# Reading a nanobody interface, one variant at a time

The target is a DUF2188 domain-containing protein from Hyphomicrobiales.

Target sequence: MTDDPDLEFSPLGGLVTRDDRTVQVHIYRIVGSDHGWALEVVDVDDVSTAWDELFATEREAYEEFSRVLDENGIAVFLGDEELPH

Starting nanobody, numbered sequentially rather than by an antibody scheme: EVQLVESGGGVVQPGGSLRLSCAASGFTSSIRFMYWYRQAAGIERELIASIFFGGTAYYVDSVKGRFTISRDNSENTMYLQMNSLRAEDTGLYYCASITIIHRGGDFSASVYWGQGTLVTVSS

Predicted starting complex, target first:
């Protein structure tokens, strides 16, 4: 038995592919905590987009990812210098 | 090399204050959660406070109202302000962090620990 901190990952996260580009969506929290859910998106080159807020539910975290994806396209999460805007 | 280094421990009288620091170096991505643990002689380490990158903090009941955790993300440093110290706060104080390791559609969490800084509350 250990008191080490640990993370719980939501099954709502995972791989998302749009326009032949793929990112990993991580939705996670501290095990046994009700701090809320963190949201992080990582591309194939390990470039990370992370939110500074916690979400009350894992669904709300995914909906925020989905909103940003729908509004800005998947390139917003990539380390590509050629952004669509 | 990934390192967490605590400092700021010392000897203080009951009712006194100390401010601990935890400097993080060698991390390649932001540290999402950071933690303070403490260990008194003869018992297991216990969580006392944690803080999310965005500033949301958690405290165990025994330190609420007396301790304040904070972090400076630009310096990659976490702090613990300890006020109204009591003899039972004596112990070795550890910093800990979790990072996420990413590998092609799979990932896991890695935990890192500092070596601790000693706090002694005695007259």
């Amino acid at each position: 038995m250990t008191d080490d901190p640990d993370l719980e990952f939501s099954p709502l996260g995972g791989l998302v592919t749009r326009d032949d580009r793929t990112v990993q969506v991580h939705i996670y929290r501290i095990v046994g905590s009700d701090h809320g859910w963190a949201l992080e998106v990582v591309d194939v080159d390990d470039v990370s987009t992370a939110w500074d807020e916690l979400f009350a539910t894992e669904r709300e975290a995914y909906e925020e990812f989905s909103r940003v994806l729908d509004e800005n396209g998947i390139a917003v999460f990539l380390g590509d210098e050629e952004l669509p805007h | 090399e990934v390192q967490l280094v605590e400092s700021g421990g010392g000897v203080v009288q009951p009712g006194g204050s100390l401010r601990l620091s935890c400097a993080a170096s060698g991390f390649t991505s932001s540290i999402r959660f950071m933690y303070w643990y403490r260990q008194a002689a003869g018992i297991e380490r216990e969580l006392i406070a944690s803080i999310f990158f965005g500033g949301t903090a958690y405290y165990v009941d025994s330190v609420k109202g007396r301790f304040t955790i904070s972090r400076d993300n630009s310096e990659n440093t976490m702090y613990l302000q300890m006020n109204s110290l009591r003899a039972e706060d004596t112990g070795l104080y550890y910093c800990a962090s979790i990072t996420i390791i990413h590998r092609g559609g799979d990932f896991s969490a890695s935990v890192y620990w500092g070596q601790g800084t000693l706090v002694t509350v005695s007259s």

All structures and binding changes here are computed predictions, not measurements.

## 1. G54L

Gly54, in the binder's CDR2, only grazes target Asp52. Would G54L lose grip on the target? Yes, its predicted grip loosens, so the starting design remains the parent. No reliable pose emerges; perhaps this loop, as it stands, needs glycine's small size or flexibility.

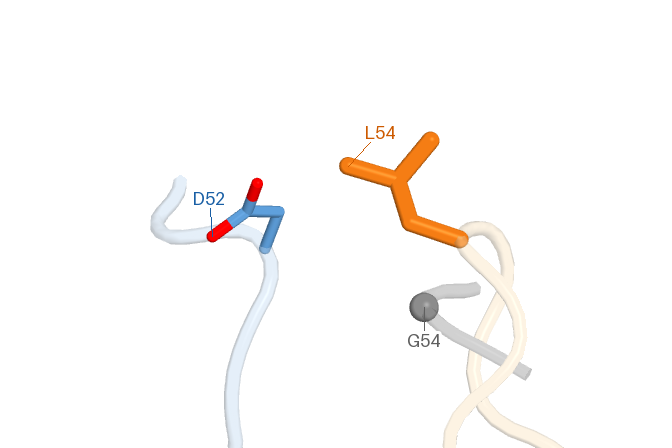
G54L beside target Asp52, with the old side chain gray, the new one orange and target residues blue. Each close-up shows one of several predicted models, with close polar atoms joined by dashes; the discussion ignores those that don't recur across predictions.

## 2. F52W+G54L

Binder Phe52 rests against target Ala38, Asp52 and Leu54. How would binding shift if F52W joined G54L? It would probably not shift, and the parent stays. Trp52 reaches target Tyr28 and hydrogen-bonds to the Trp51 backbone, while the new leucine meets target Asp52. Tryptophan seems to offset leucine's cost.

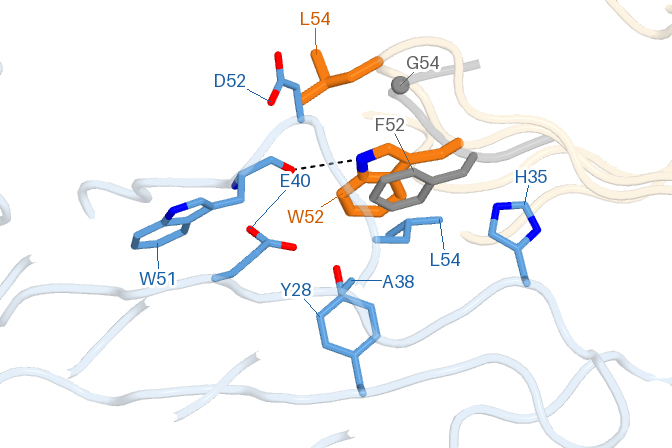
F52W+G54L with target Tyr28, Ala38, Trp51, Asp52 and Leu54.

## 3. G54Y

Is it correct that G54Y, replacing the glycine near target Asp52, outperforms the parent? No, it is predicted to bind less well. It has no dependable pose, again suggesting that bulk here is awkward while the binder keeps Phe52.

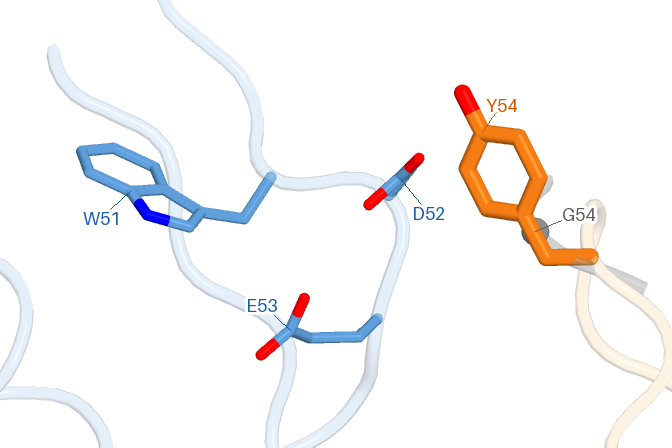
G54Y with target Trp51, Asp52 and Glu53.

## 4. F52R

F52R replaces the ring lying against target Ala38, Asp52 and Leu54. Would this variant lose grip? Yes, the modelled grip loosens, and no pose can be trusted. Arginine could pair with the aspartate, but probably covers the nonpolar neighbors less well than a ring.

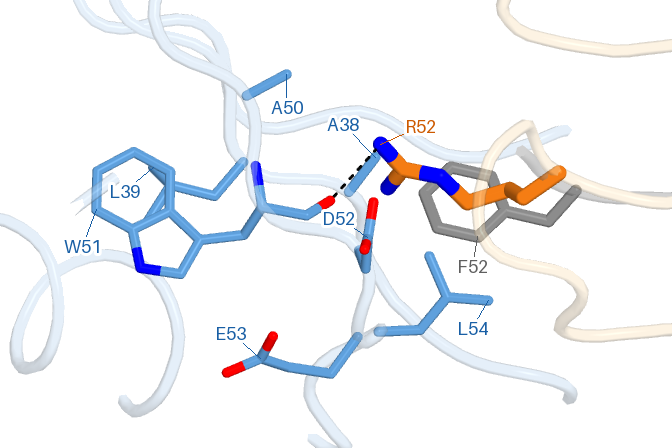
F52R with target Ala38, Asp52 and Leu54.

## 5. H102K+V111M

In CDR3, His102 touches target Val42, and Val111 touches target Pro5. How would binding shift with H102K+V111M? It would likely weaken, so neither is kept. With two mutations and an uncertain pose, we cannot assign the blame.

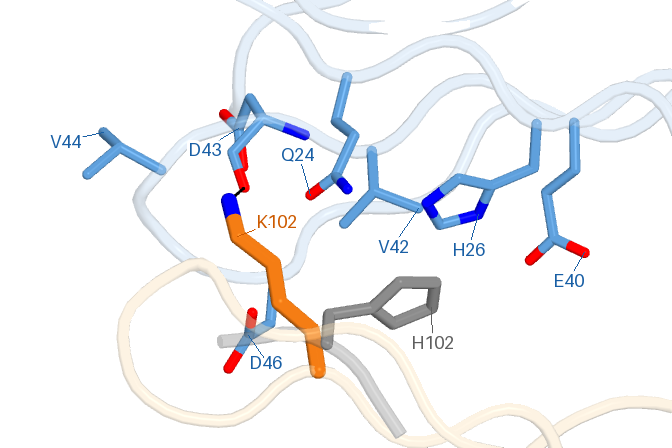
H102K with target His26, Glu40 and Val42.

## 6. F107Y

Phe107 of CDR3 lies against target Phe9 and His26. Can we say that F107Y outperforms the parent? We can: it is predicted to bind better and becomes the parent.

Tyrosine keeps both contacts. Elsewhere, binder Arg32 gains a salt bridge to target Asp52, and the backbone of binder Asp106 hydrogen-bonds to target Gln24. The added hydroxyl has no evident partner, so the benefit may be indirect.

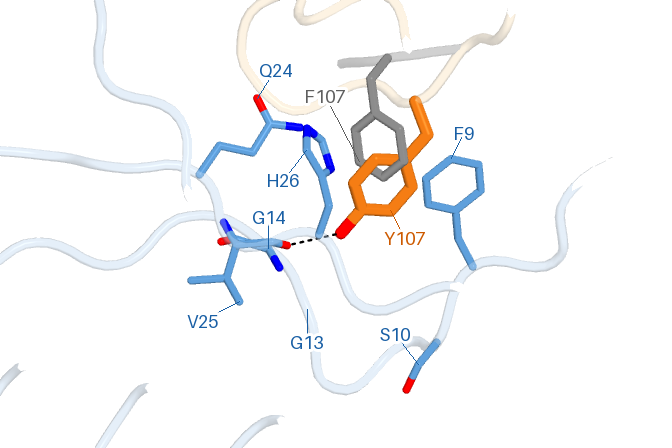
F107Y with target Phe9, Gln24 and His26.

## 7. F52W

Binder Phe52 now touches target Ala38, Asp52, Glu53 and Leu54. Would F52W alone lose grip? No, its predicted grip stays about the same, and Phe52 is retained. Tryptophan hydrogen-bonds to the backbone of target Trp51 and Asp52, but binder Arg32 loses its bonds to those residues and pairs with target Glu40. The gains and losses plausibly cancel.

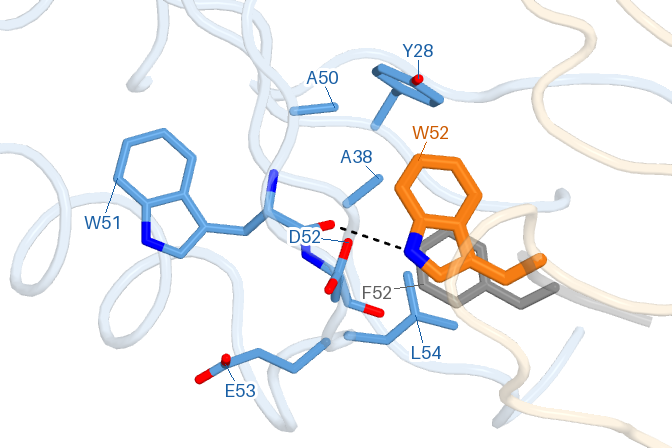
F52W with target Tyr28, Trp51, Asp52 and Leu54.

## 8. F33W

Phe33 of CDR1 sits against target Tyr28 and Ile30. How would binding respond to F33W? It would likely weaken sharply, and the parent stands. No credible pose is found; the larger ring may fit poorly among this parent's surrounding side chains.

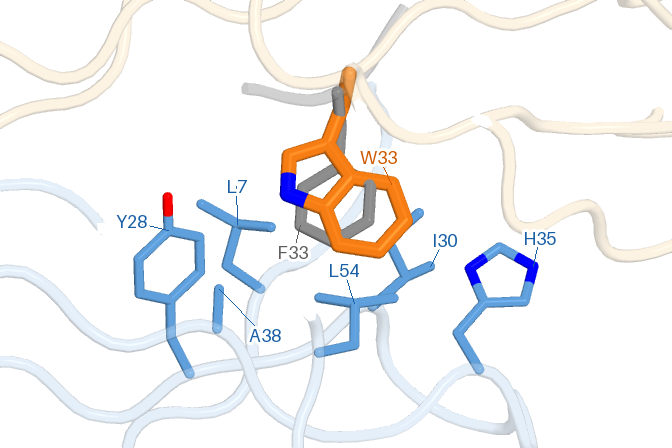
F33W with target Tyr28, Ile30, His35 and Leu54.

## 9. I51Q+H102I

Ile51 of CDR2 has no steady target contact, whereas binder His102 hydrogen-bonds to target His26 and Glu40 and touches Val42. Does I51Q+H102I outperform the parent? No, its computed binding is far worse, with no reliable pose. Isoleucine cannot make histidine's side-chain hydrogen bonds, and glutamine might disturb the nanobody's own packing. Either could be responsible.

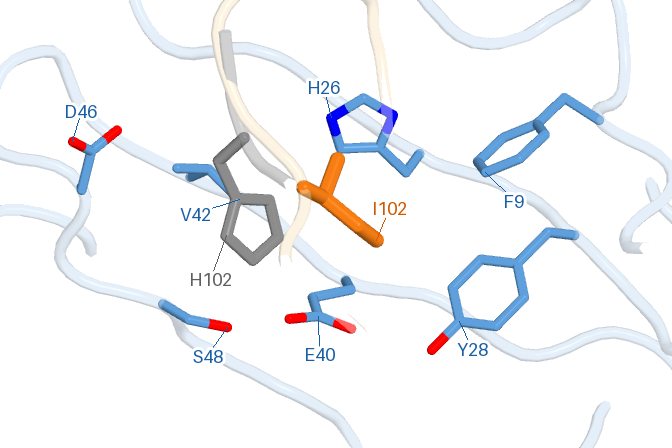
H102I with target His26, Glu40 and Val42.

## 10. Y58D

Tyr58 of CDR2 leans on target His35. Would Y58D lose grip? No, its predicted grip tightens, making it the new parent.

Asp58 still touches His35, though it sits near the like charge of target Asp34. In CDR3, Ile100, Tyr107 and Ala109 gain contacts with target His26, Gln24 and Leu7, respectively, while two backbone bonds to Gln24 disappear. Local chemistry does not explain the gain; perhaps the smaller residue lets the binder settle differently.

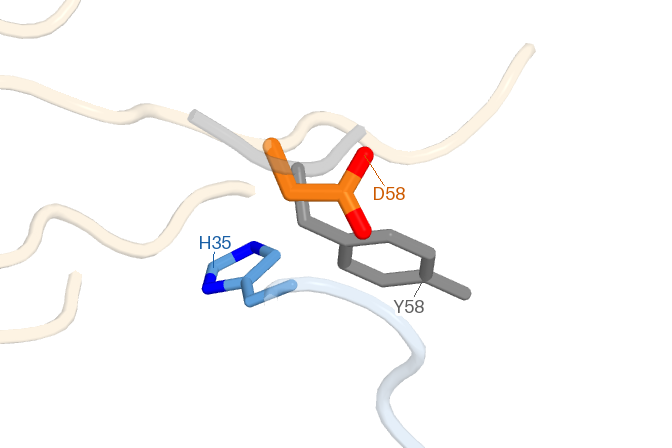
Y58D with target His35.

## 11. D58Q+V111I

Binder Asp58 touches target His35, and binder Val111 touches target Pro5. What would D58Q+V111I do to binding? It would likely weaken greatly, so both are dropped.

Both contacts persist, the like-charge pairing disappears, and Ile111 also reaches target Asp4. However, binder Tyr37 loses its hydrogen bond to the target's Asp3 backbone, and binder Ala109 leaves target Leu7. These losses may matter, but neither mutation is tested alone.

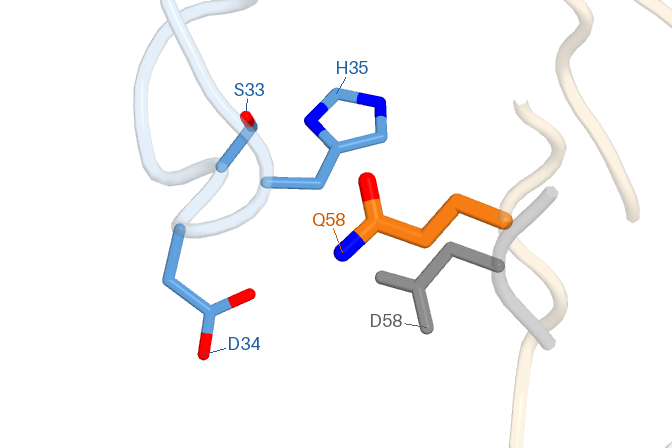
D58Q with target Ser33, Asp34 and His35.

## 12. F53H

Phe53 of CDR2 rests on target Asp52. Is it fair to say F53H outperforms the parent? No, it is predicted to bind less well. Histidine hydrogen-bonds to Asp52, but amid other rearrangements binder His102 loses its bond to target His26. A polar contact apparently fails to replace phenylalanine's packing.

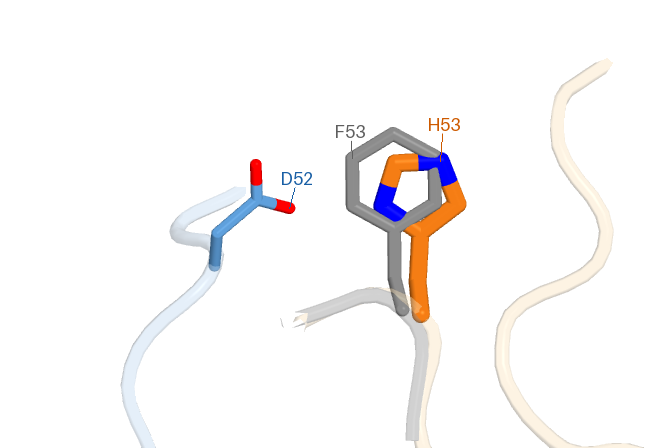
F53H with target Asp52.

## 13. F53R

F53R puts a positive charge where that same ring meets target Asp52. Would it lose grip? Yes, the modelled grip loosens greatly, and Phe53 stays.

Arg53 forms a salt bridge with Asp52, but binder Arg32 loses its own bridge there, along with its contacts to target Ala50 and Trp51, and turns to target Glu40. The new arginine seems to displace an already well-placed one.

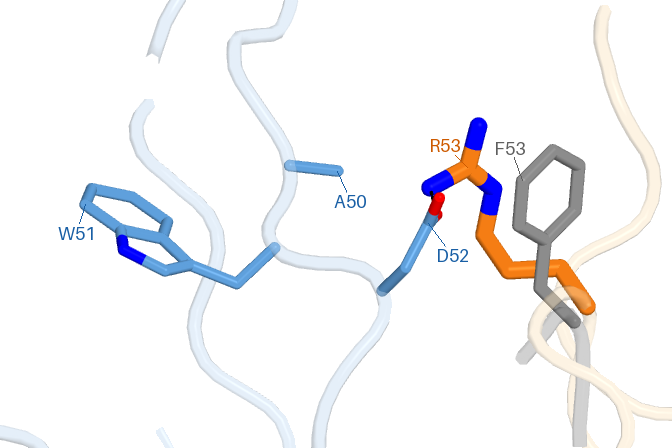
F53R with target Ala50, Trp51 and Asp52.

## 14. G105F

Gly105 of CDR3 just brushes target Gln24. How would binding shift with G105F? Probably very little, so the parent is unchanged. The ring touches target Leu15, Thr22, Val23, Gln24, Asp43 and Val44. Those contacts bring no evident advantage, possibly because burying polar groups or constraining the loop carries a cost.

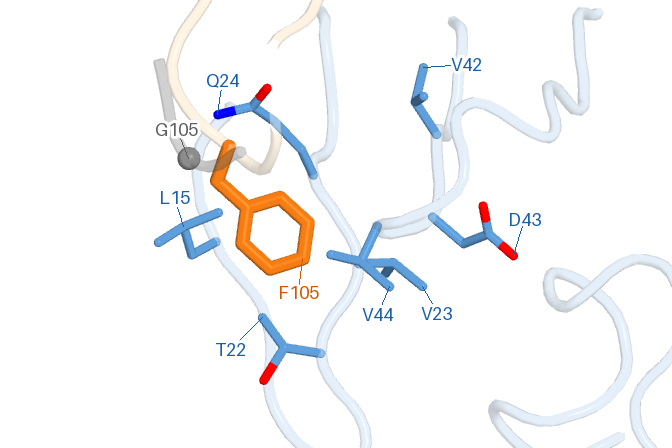
G105F with target Leu15, Thr22, Val23, Gln24, Asp43 and Val44.

## 15. F33W+T56S

Binder Phe33 now touches target Tyr28, Ile30 and Ala38, while Thr56 of CDR2 touches target Leu54. Does F33W+T56S outperform the parent? Yes, its predicted binding is far better, and both mutations are carried forward.

Trp33 spans target Tyr28, Ile30, His35 and Leu54. Ser56 hydrogen-bonds to target His35, and binder Ser50 to target Ser33 and His35. Why does tryptophan fare so differently from variant 8? The smaller serine may free space beside target Leu54. But the parent has also acquired Asp58, and T56S is not tested alone, so the credit cannot be divided.

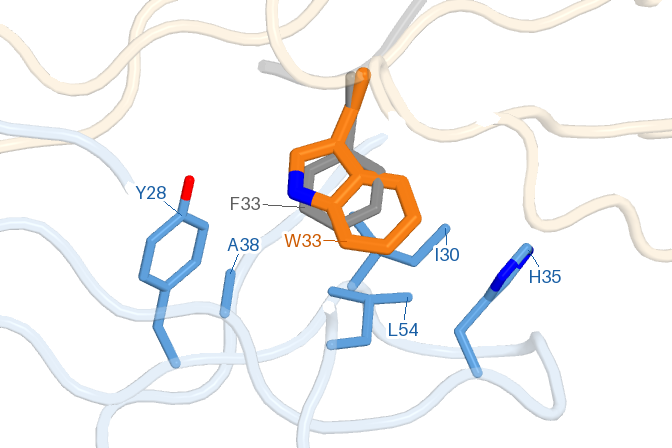
F33W with target Tyr28, Ile30, His35, Ala38 and Leu54.

## 16. I98M

Ile98 of CDR3 nestles against target Pro5, Asp6 and Leu7. Would I98M lose grip? Yes, its computed grip loosens sharply, and Ile98 stays. Methionine keeps only Leu7, and binder Tyr37 loses its packing against target Asp4 and Pro5. Isoleucine's branched shape probably fills this spot better than a flexible chain.

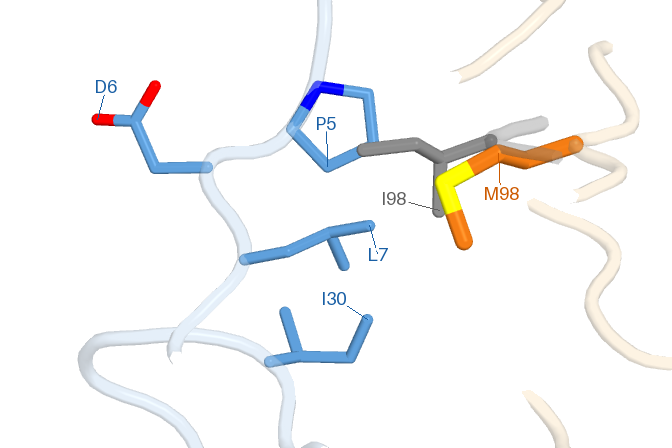
I98M with target Pro5, Asp6 and Leu7.

## 17. F52Y

Binder Phe52 still meets target Ala38, Asp52, Glu53 and Leu54. How would binding move with F52Y? It would probably hold level, leaving the parent in place. Tyrosine gives up Glu53 and hydrogen-bonds to the target's Trp51 backbone. As with tryptophan, the aromatic ring seems to matter more than an extra bond.

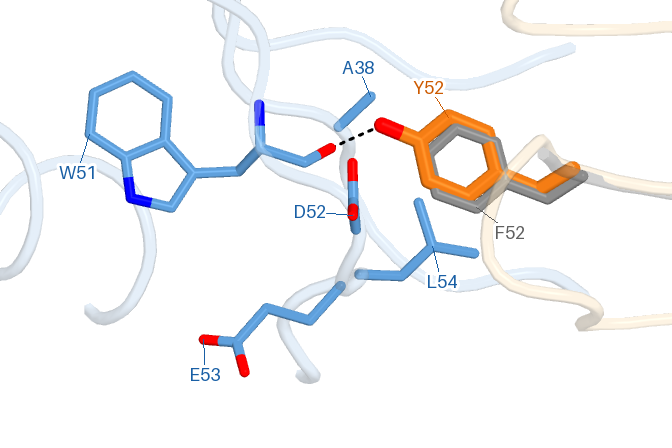
F52Y with target Ala38, Trp51, Asp52 and Leu54.

## 18. A57T

Ala57 of CDR2 scarcely reaches target His35. Is it correct that A57T outperforms the parent? No, predicted binding is on par, and the mutation is not kept. Threonine also only skims His35, which likely explains its lack of effect.

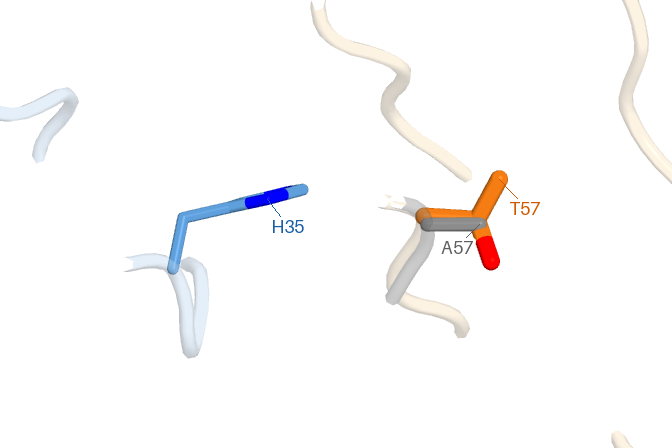
A57T with target His35.

## What does this target want from a binder?

The best design is variant 15, carrying F33W+T56S+Y58D+F107Y. It is predicted to bind far better than the start, with a confidently modelled interface.

Final sequence: EVQLVESGGGVVQPGGSLRLSCAASGFTSSIRWMYWYRQAAGIERELIASIFFGGSADYVDSVKGRFTISRDNSENTMYLQMNSLRAEDTGLYYCASITIIHRGGDYSASVYWGQGTLVTVSS

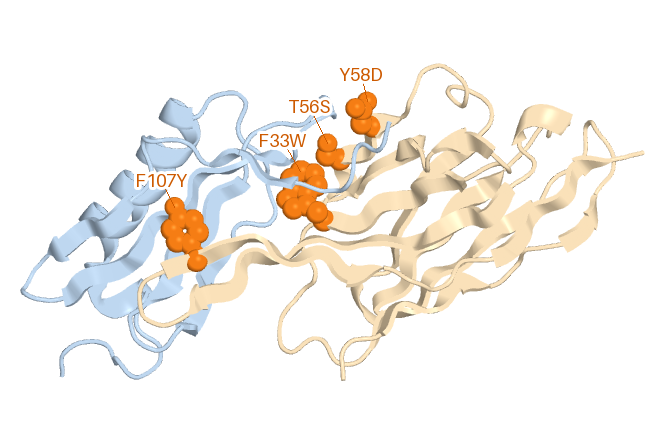
The final complex, with the target pale blue, the binder pale orange and side chains that differ from the start as orange spheres.

The predictions favor aromatic and branched side chains over the target's strands. Binder Trp33 covers target Tyr28 and Ile30, an aromatic at binder position 52 covers target Ala38 and Leu54, and binder Ile100 and Tyr107 meet target Phe9 and His26. Binder Ile98, Tyr35, Tyr37, Val111 and Trp113 gather around target Pro5.

Near target His35, they favor the binder's small polar Ser50, Ser56 and Asp58, the only setting in which Trp33 accompanies a gain. They also favor keeping binder Arg32 and Phe53 at target Asp52, and binder His102 at target His26.

They disfavor arginine at binder position 52, histidine or arginine at 53, methionine at 98, and bulk at 54 alongside Phe52. An added contact is best judged together with whatever it displaces.